# A nanobody against an ABM domain-containing protein

The target was an ABM domain-containing protein: MESLKNITILRARPGLEEVLGRELERLVQPCRAAIGCLQYRVHKSEDEAGVWCIYETWRSRQDLRDNLRHARMEGYFNVLRHLAEPKFELLTFSEVSTLPAASNVTRPARWRSLPHSTRAQAHRPT

The starting nanobody, numbered sequentially along its chain, was: QVQLVESGGGLVQPGGSLRLSCVASGFTFNDASINWFRQAPGKEREFVAGVLTVYGVTYYADSVKGRFTVSRDDAKNTVYLQMNSLKPEDTGVYYCKRIDRDTYEILWGQGTQVTVSS

Structure prediction before any mutation:
């Protein structure tokens, strides 16, 4: 099964950091119930207040598009635009680990220093 | 069936005030997003002001900040738009839009005319 990963990063408008998070959580149940949704999770940044991440797994790109075109999404985005900064980061990935022989595709998430790597030690045991 | 009814529009001189009402009717047990939009002749509908009732968060278009205030009466399922220091540029049909917080369905009212003219 080829699955599609979608990562959305949003930044709350000043003073609305927790409100944005609560509103993002409201869509978790409806999206998890959507056809083709395999995973839908909301994450709070540990590094920057007001930064939130939505991690999604979808059976197909069409299922993701159908969910984004669902009537609820227009209303939902109409609410979010007042809570989040207008610039969103949206990154869509194919999972390479589920394609053992054929996939050479990685999104260009480049292996370079993150802005915070100098604050975190270069090697962390995991 | 949920229905939105706007009222309070009219003719007013520049610098005057009006208060618009948006009454939602129907069965609901959840908070709502209630927003005001306006449309001038020959222009697209534009956002004016709104409220996300569960948090008491209000928001305003830059062109109306400091002049317009959103308030509500939850017992009457009503949102108000207090419009002060009205300008000719505020002329238009004012619409209420409700976004249901469980389904995110969008409902528009029929609009109320506001005319700011000498």
């Amino acid at each position: 099964m080829e699955s599609l990963k979608n990562i959305t990063i949003l930044r709350a408008r000043p003073g609305l950091e927790e409100v944005l998070g609560r509103e993002l959580e409201r869509l978790v149940q409806p999206c998890r119930a959507a056809i083709g949704c395999l995973q839908y999770r909301v994450h709070k940044s540990e590094d920057e207040a007001g930064v939130w991440c939505i991690y999604e797994t979808w059976r197909s790109r069409q299922d993701l598009r159908d969910n984004l075109r669902h009537a609820r999404m227009e209303g939902y985005f109409n609410v979010l635009r007042h809570l989040a900064e207008p610039k969103f980061e949206l990154l869509t990935f194919s999972e390479v680990s589920t394609l053992p022989a054929a996939s050479n595709v990685t999104r260009p998430a480049r292996w370079r220093s993150l802005p915070h790597s100098t604050r975190a030690q270069a090697h962390r045991p995991t | 069936q949920v229905q939105l009814v706007e009222s309070g529009g009219g003719l007013v001189q520049p610098g005057g005030s009006l208060r618009l009402s948006c009454v939602a009717s129907g069965f609901t047990f959840n908070d709502a997003s209630i927003n005001w939009f306006r449309q001038a002749p020959g222009k697209e509908r534009e956002f004016v002001a709104g409220v996300l009732t569960v948090y008491g968060v209000t928001y305003y278009a830059d062109s109306v900040k400091g002049r317009f205030t959103v308030s509500r009466d939850d017992a009457k399922n009503t949102v108000y738009l207090q419009m002060n220091s009205l300008k000719p540029e505020d002329t238009g049909v004012y619409y209420c839009k409700r976004i249901d917080r469980d389904t995110y369905e969008i409902l528009w009212g029929q609009g109320t005319q506001v005319t700011v003219s000498s």

All structures and effects of sequence changes were computational predictions, not measurements.

## CDR2 and CDR3 against the target helices

The first variant combined L52P, I99Y and I106Q. Binder L52 in CDR2 had rested against target E23, V79 and L83. In CDR3, I99 had covered target G75, N78 and V79, and I106 had met target E74 and G75. The prediction was a far worse binder, with no reliable placement on the target. Disrupted aliphatic packing was a plausible cause, though no single replacement could be blamed.

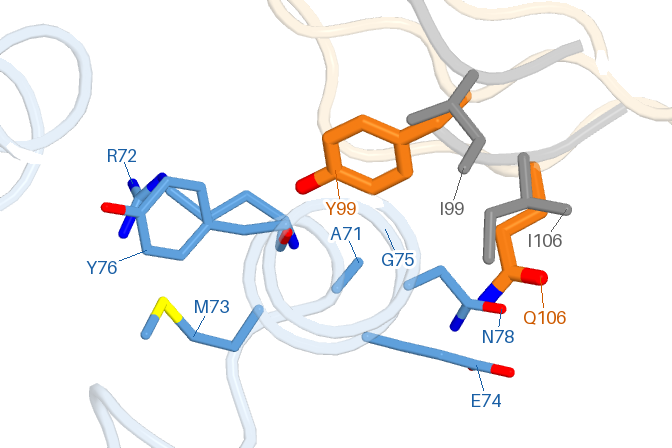
I99Y and I106Q overlaid on the parent pose near target E74, G75 and N78, with old side chains gray, new ones orange and target residues blue. Only one of the repeated predictions is pictured each time, with dashes for its possible hydrogen bonds; the text follows the consensus of the predictions, so the two can differ.

Y55V replaced a CDR2 tyrosine that had lain against target V19, R22 and E23 and hydrogen-bonded to that glutamate. It was predicted to reduce binding sharply, and the position of the nanobody became uncertain. Valine probably lacked both the reach of the ring and the bonding ability of its hydroxyl.

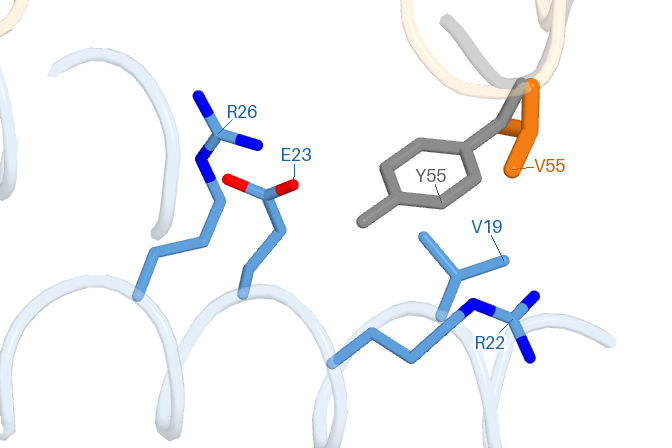
Y55V overlaid on the parent pose beside target V19, R22 and E23.

## CDR1 and the neighboring loops

S33Q lengthened a CDR1 residue that had only grazed target V79. With it in place, modelled binding was weaker than for the parent sequence. The glutamine packed against target V79 and hydrogen-bonded to the backbone of target N78, but binder K97 lost its own bond to that asparagine, and binder I99 parted from target G75 and V79. The new contacts apparently cost more than they supplied.

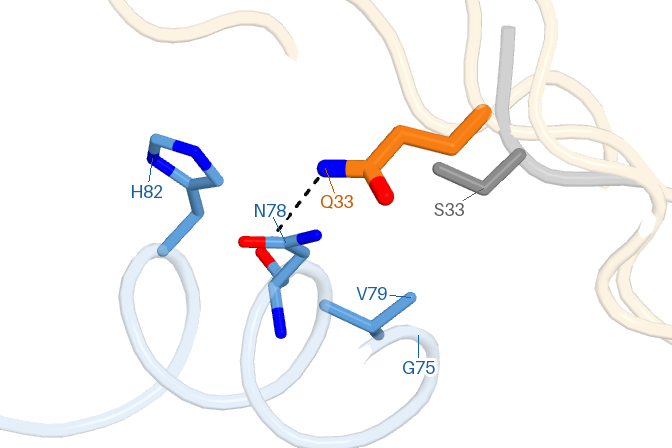
S33Q with target N78, V79 and H82.

Y59F, R101N and Y104K came together. Binder Y59 in CDR2 had touched target H82. In CDR3, R101 had formed a salt bridge with target E23 and a backbone hydrogen bond with the similarly charged target R26, while Y104 had lain among target L27, R72, G75 and Y76. Predicted affinity showed a large decrease, and no dependable complex emerged. The loss of CDR3 contacts may have been responsible.

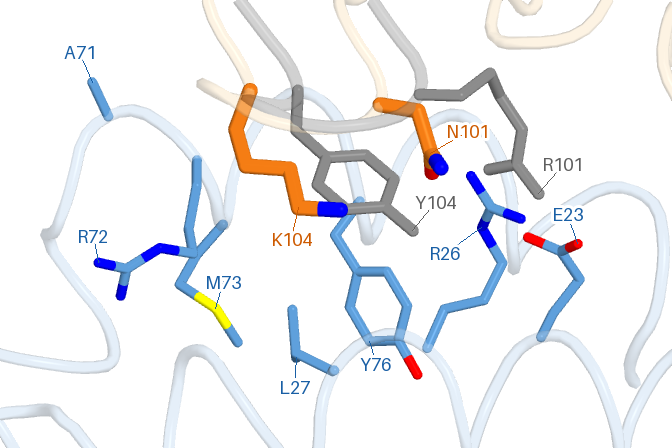
Y104K and R101N overlaid on the parent pose near target E23, R26, R72 and Y76.

Y55E and Y104S removed the binder rings facing target V19, R22 and E23 and target L27, R72, G75 and Y76, respectively. This nanobody was expected to engage the target far less tightly than the parent sequence, and its orientation was unresolved. Neither replacement offered a broad packing surface, and the glutamate may also have been repelled by target E23.

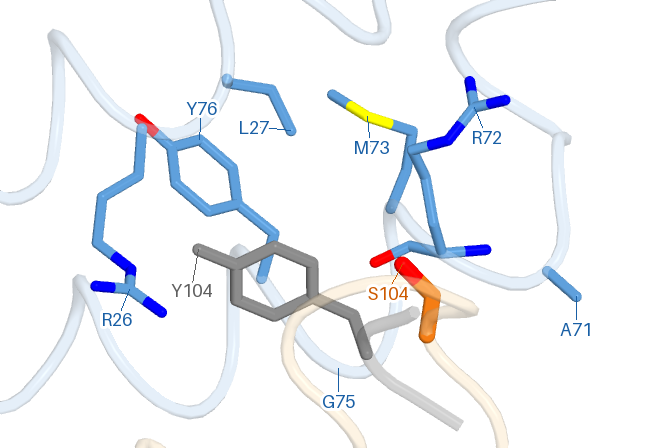
Y104S overlaid on the parent pose among target L27, R72, G75 and Y76.

L52H put a polar ring where leucine had met target E23, V79 and L83, and R101T removed the arginine beside target E23 and R26. The variant was computed to bind far worse and had no trustworthy binding geometry. Histidine may have suited the largely nonpolar patch poorly, but its effect was not isolated.

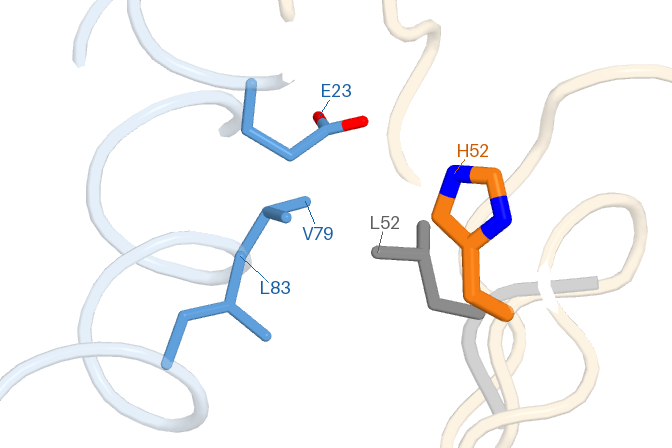
L52H overlaid on the parent pose against target E23, V79 and L83.

## CDR3 near target R26 and R72

D102T, made like the preceding replacements in the starting sequence, changed a CDR3 aspartate that had only brushed target R26. The result was a better predicted binder, which became the parent sequence. The threonine made no persistent contact with the target, so the contacts did not explain the gain.

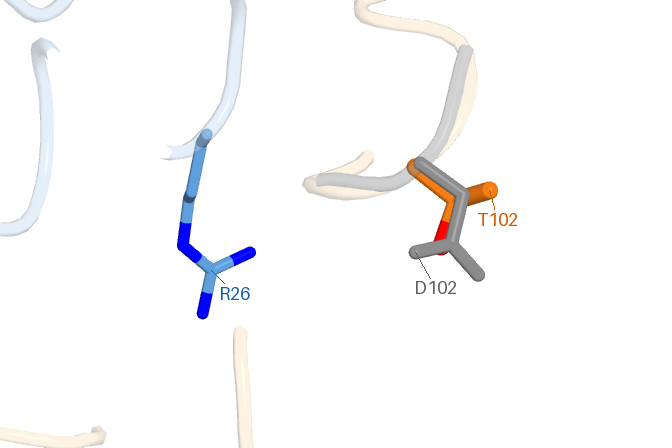
D102T near target R26.

The next variant carried L52V, T103R and Y104F. In the parent sequence, L52 had touched target E23, V79 and L83, T103 had skimmed target R72, and Y104 had rested on target R72, G75 and Y76. The combination was predicted to reduce binding greatly. The nanobody shifted, leaving its V52 against only target V79, its F104 without target Y76, and its R103 with no lasting partner. Binder K97 also lost its bond to target N78, and binder I99 left target G75 and V79. Even conservative trimming may have loosened the fit, although the added charge near target R72 could also have contributed.

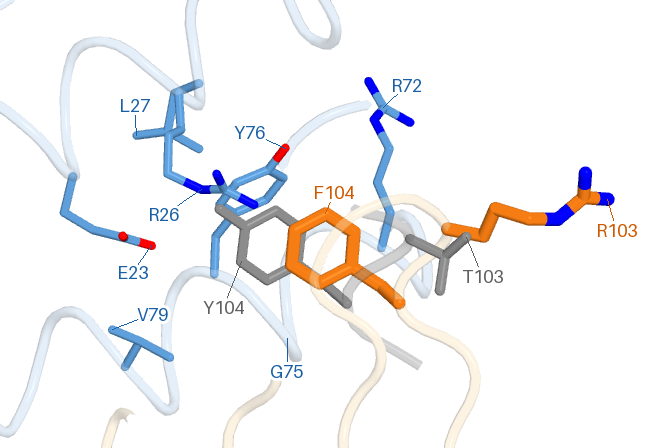
Y104F and T103R with target R72, G75 and Y76.

R101Y alone exchanged the arginine that had paired with target E23 and lain against target R26. With tyrosine in place, computed binding was much weaker than for the parent sequence, and no convincing arrangement was found. Either the loss of the salt bridge went uncompensated or the rigid ring fitted poorly.

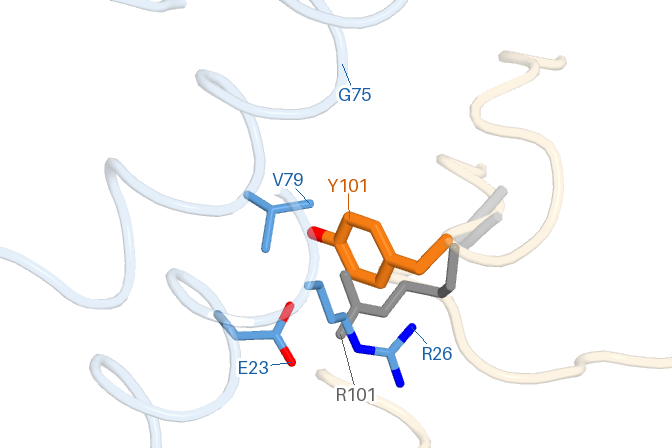
R101Y overlaid on the parent pose near target E23, R26 and V79.

Y59S, R101S and Y104R altered, respectively, the binder's contacts with target H82, with target E23 and R26, and with target R72, G75 and Y76. Expected affinity fell steeply, and the new contacts could not be assigned reliably. The serines probably left gaps, and arginine would have brought positive charge toward target R72.

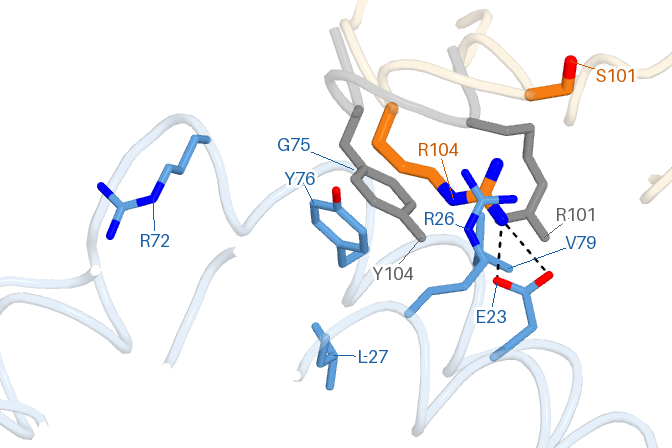
Y104R and R101S with target E23, R26, R72 and Y76.

D31E, R101L and I106E followed. Binder D31 in CDR1 had formed a salt bridge with target R26, binder R101 had formed one with target E23, and binder I106 had leaned on target E74 and G75. This variant was predicted to engage the target more tightly than the parent sequence, and all three replacements were carried forward.

Binder E31 kept the salt bridge, and L101 packed against target R26 and V79. Binder E106 stayed on target G75 and hydrogen-bonded to target N78, despite the nearby negative charge of target E74. Elsewhere, binder Y104 gained contact with target L27 and V79, while binder L52 lost target V79 and binder K97 lost its bond to target N78. Leucine may have compensated for the missing salt bridge by adding nonpolar packing and relieving repulsion from target R26, but the credit belonged to the combination.

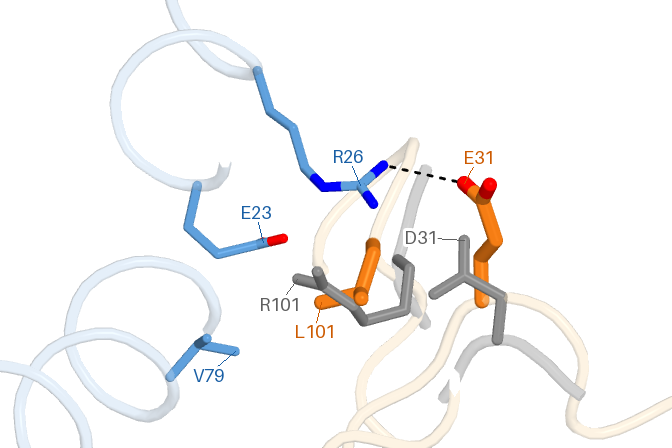
R101L and D31E with target E23, R26 and V79.

## The surface around target V79 and H82

N35H, L52Y and I99F each introduced a ring. Binder N35 in CDR1 had lightly touched target H82, L52 had met target L83, and I99 had covered target G75, N78 and V79. The variant was modelled as binding far worse, without a credible docked position. Crowding against the target helix was a likely reason.

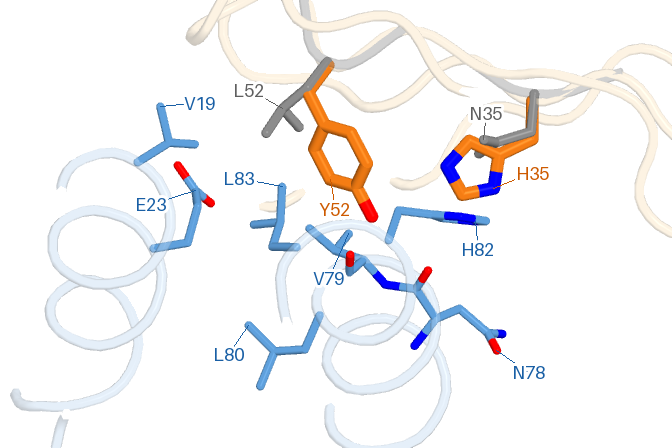
L52Y and N35H overlaid on the parent pose near target V79, H82 and L83.

S33W and N35Q enlarged binder residues in marginal contact with target V79 and H82, while Y59T removed a ring from against that histidine. The prediction was a much poorer binder of uncertain orientation. Tryptophan may have been too large for position 33, as glutamine had seemed to be, though the other replacements could also have mattered.

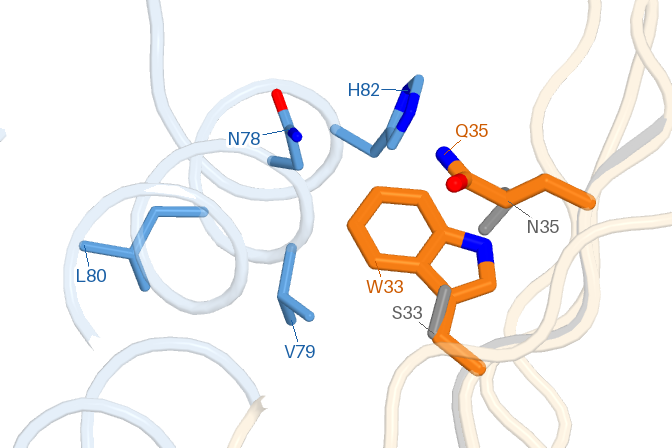
S33W and N35Q overlaid on the parent pose beside target N78, V79 and H82.

S33T and N35T made milder changes at the same peripheral positions, and L101G removed the side chain lying on target R26 and V79. Together they were predicted to reduce binding severely, leaving no well-defined complex. Glycine would have given up that packing and might have made CDR3 more flexible, but the threonines were not tested separately.

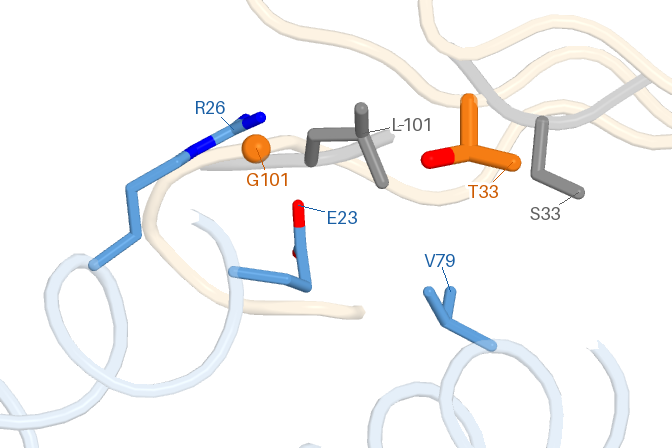
L101G and S33T with target E23, R26 and V79.

## The helix bearing target E23 and R26

E31N, Y55N and L101K replaced, respectively, the salt-bridge partner of target R26, the ring on target V19, R22 and E23, and the leucine on target R26 and V79. With these in place, computed binding was far weaker than for the parent sequence, and the nanobody could not be placed with confidence. Lost aromatic packing and a less favorable charge balance around target R26 were both plausible causes.

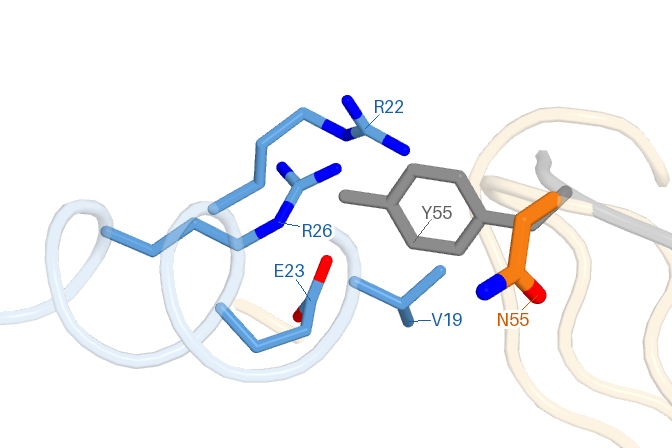
Y55N overlaid on the parent pose beside target V19, R22 and E23.

E31D restored the original aspartate in the salt bridge with target R26, and V54P changed a CDR2 residue that had just reached the same arginine. Predicted affinity increased, and both replacements were kept. The salt bridge persisted, binder P54 remained in only glancing contact, and binder L101 gained a backbone hydrogen bond to target R26. Proline may have steadied CDR2, or the shorter acid may have repositioned the arginine; the variant did not distinguish between them.

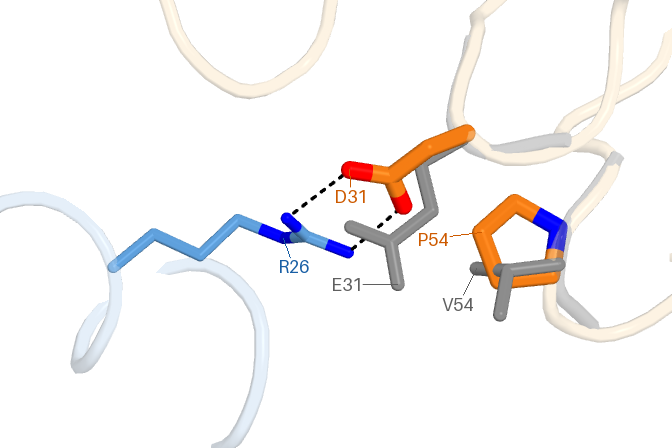
E31D and V54P near target R26.

## The interface as a whole

The best design carried V54P, R101L, D102T and I106E, and was predicted to bind far better than the starting nanobody: QVQLVESGGGLVQPGGSLRLSCVASGFTFNDASINWFRQAPGKEREFVAGVLTPYGVTYYADSVKGRFTVSRDDAKNTVYLQMNSLKPEDTGVYYCKRIDLTTYEELWGQGTQVTVSS

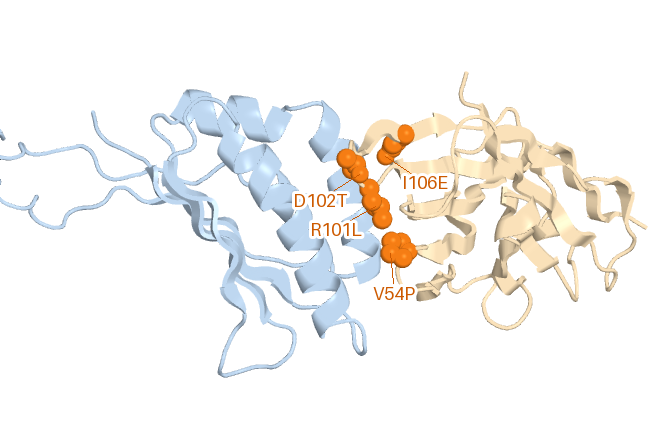
The whole final complex, with the target pale blue, the binder pale orange and side chains that differ from the start as orange spheres.

The predictions favored tyrosines at binder positions 55 and 104, the first lying along target V19, R22 and E23 and the second among target L27, R72, G75, Y76 and V79. They favored medium-sized aliphatic side chains at binder positions 52, 99 and 101, and an acid at 31 to pair with target R26. Binder F47 and Y59 against target H82, and binder V57 against target L16, completed the packing, though none was tested alone. Threonine was preferred to aspartate at binder position 102, whereas support for P54, L101 and E106, the hydrogen-bond partner of target N78, came only from combinations.

The predictions disfavored valine at binder position 55, glutamine at 33 and tyrosine at 101, each tested alone. Combined replacements also argued against changing binder L52 or Y104, placing a ring at 99, or adding positive charge near target R26 and R72.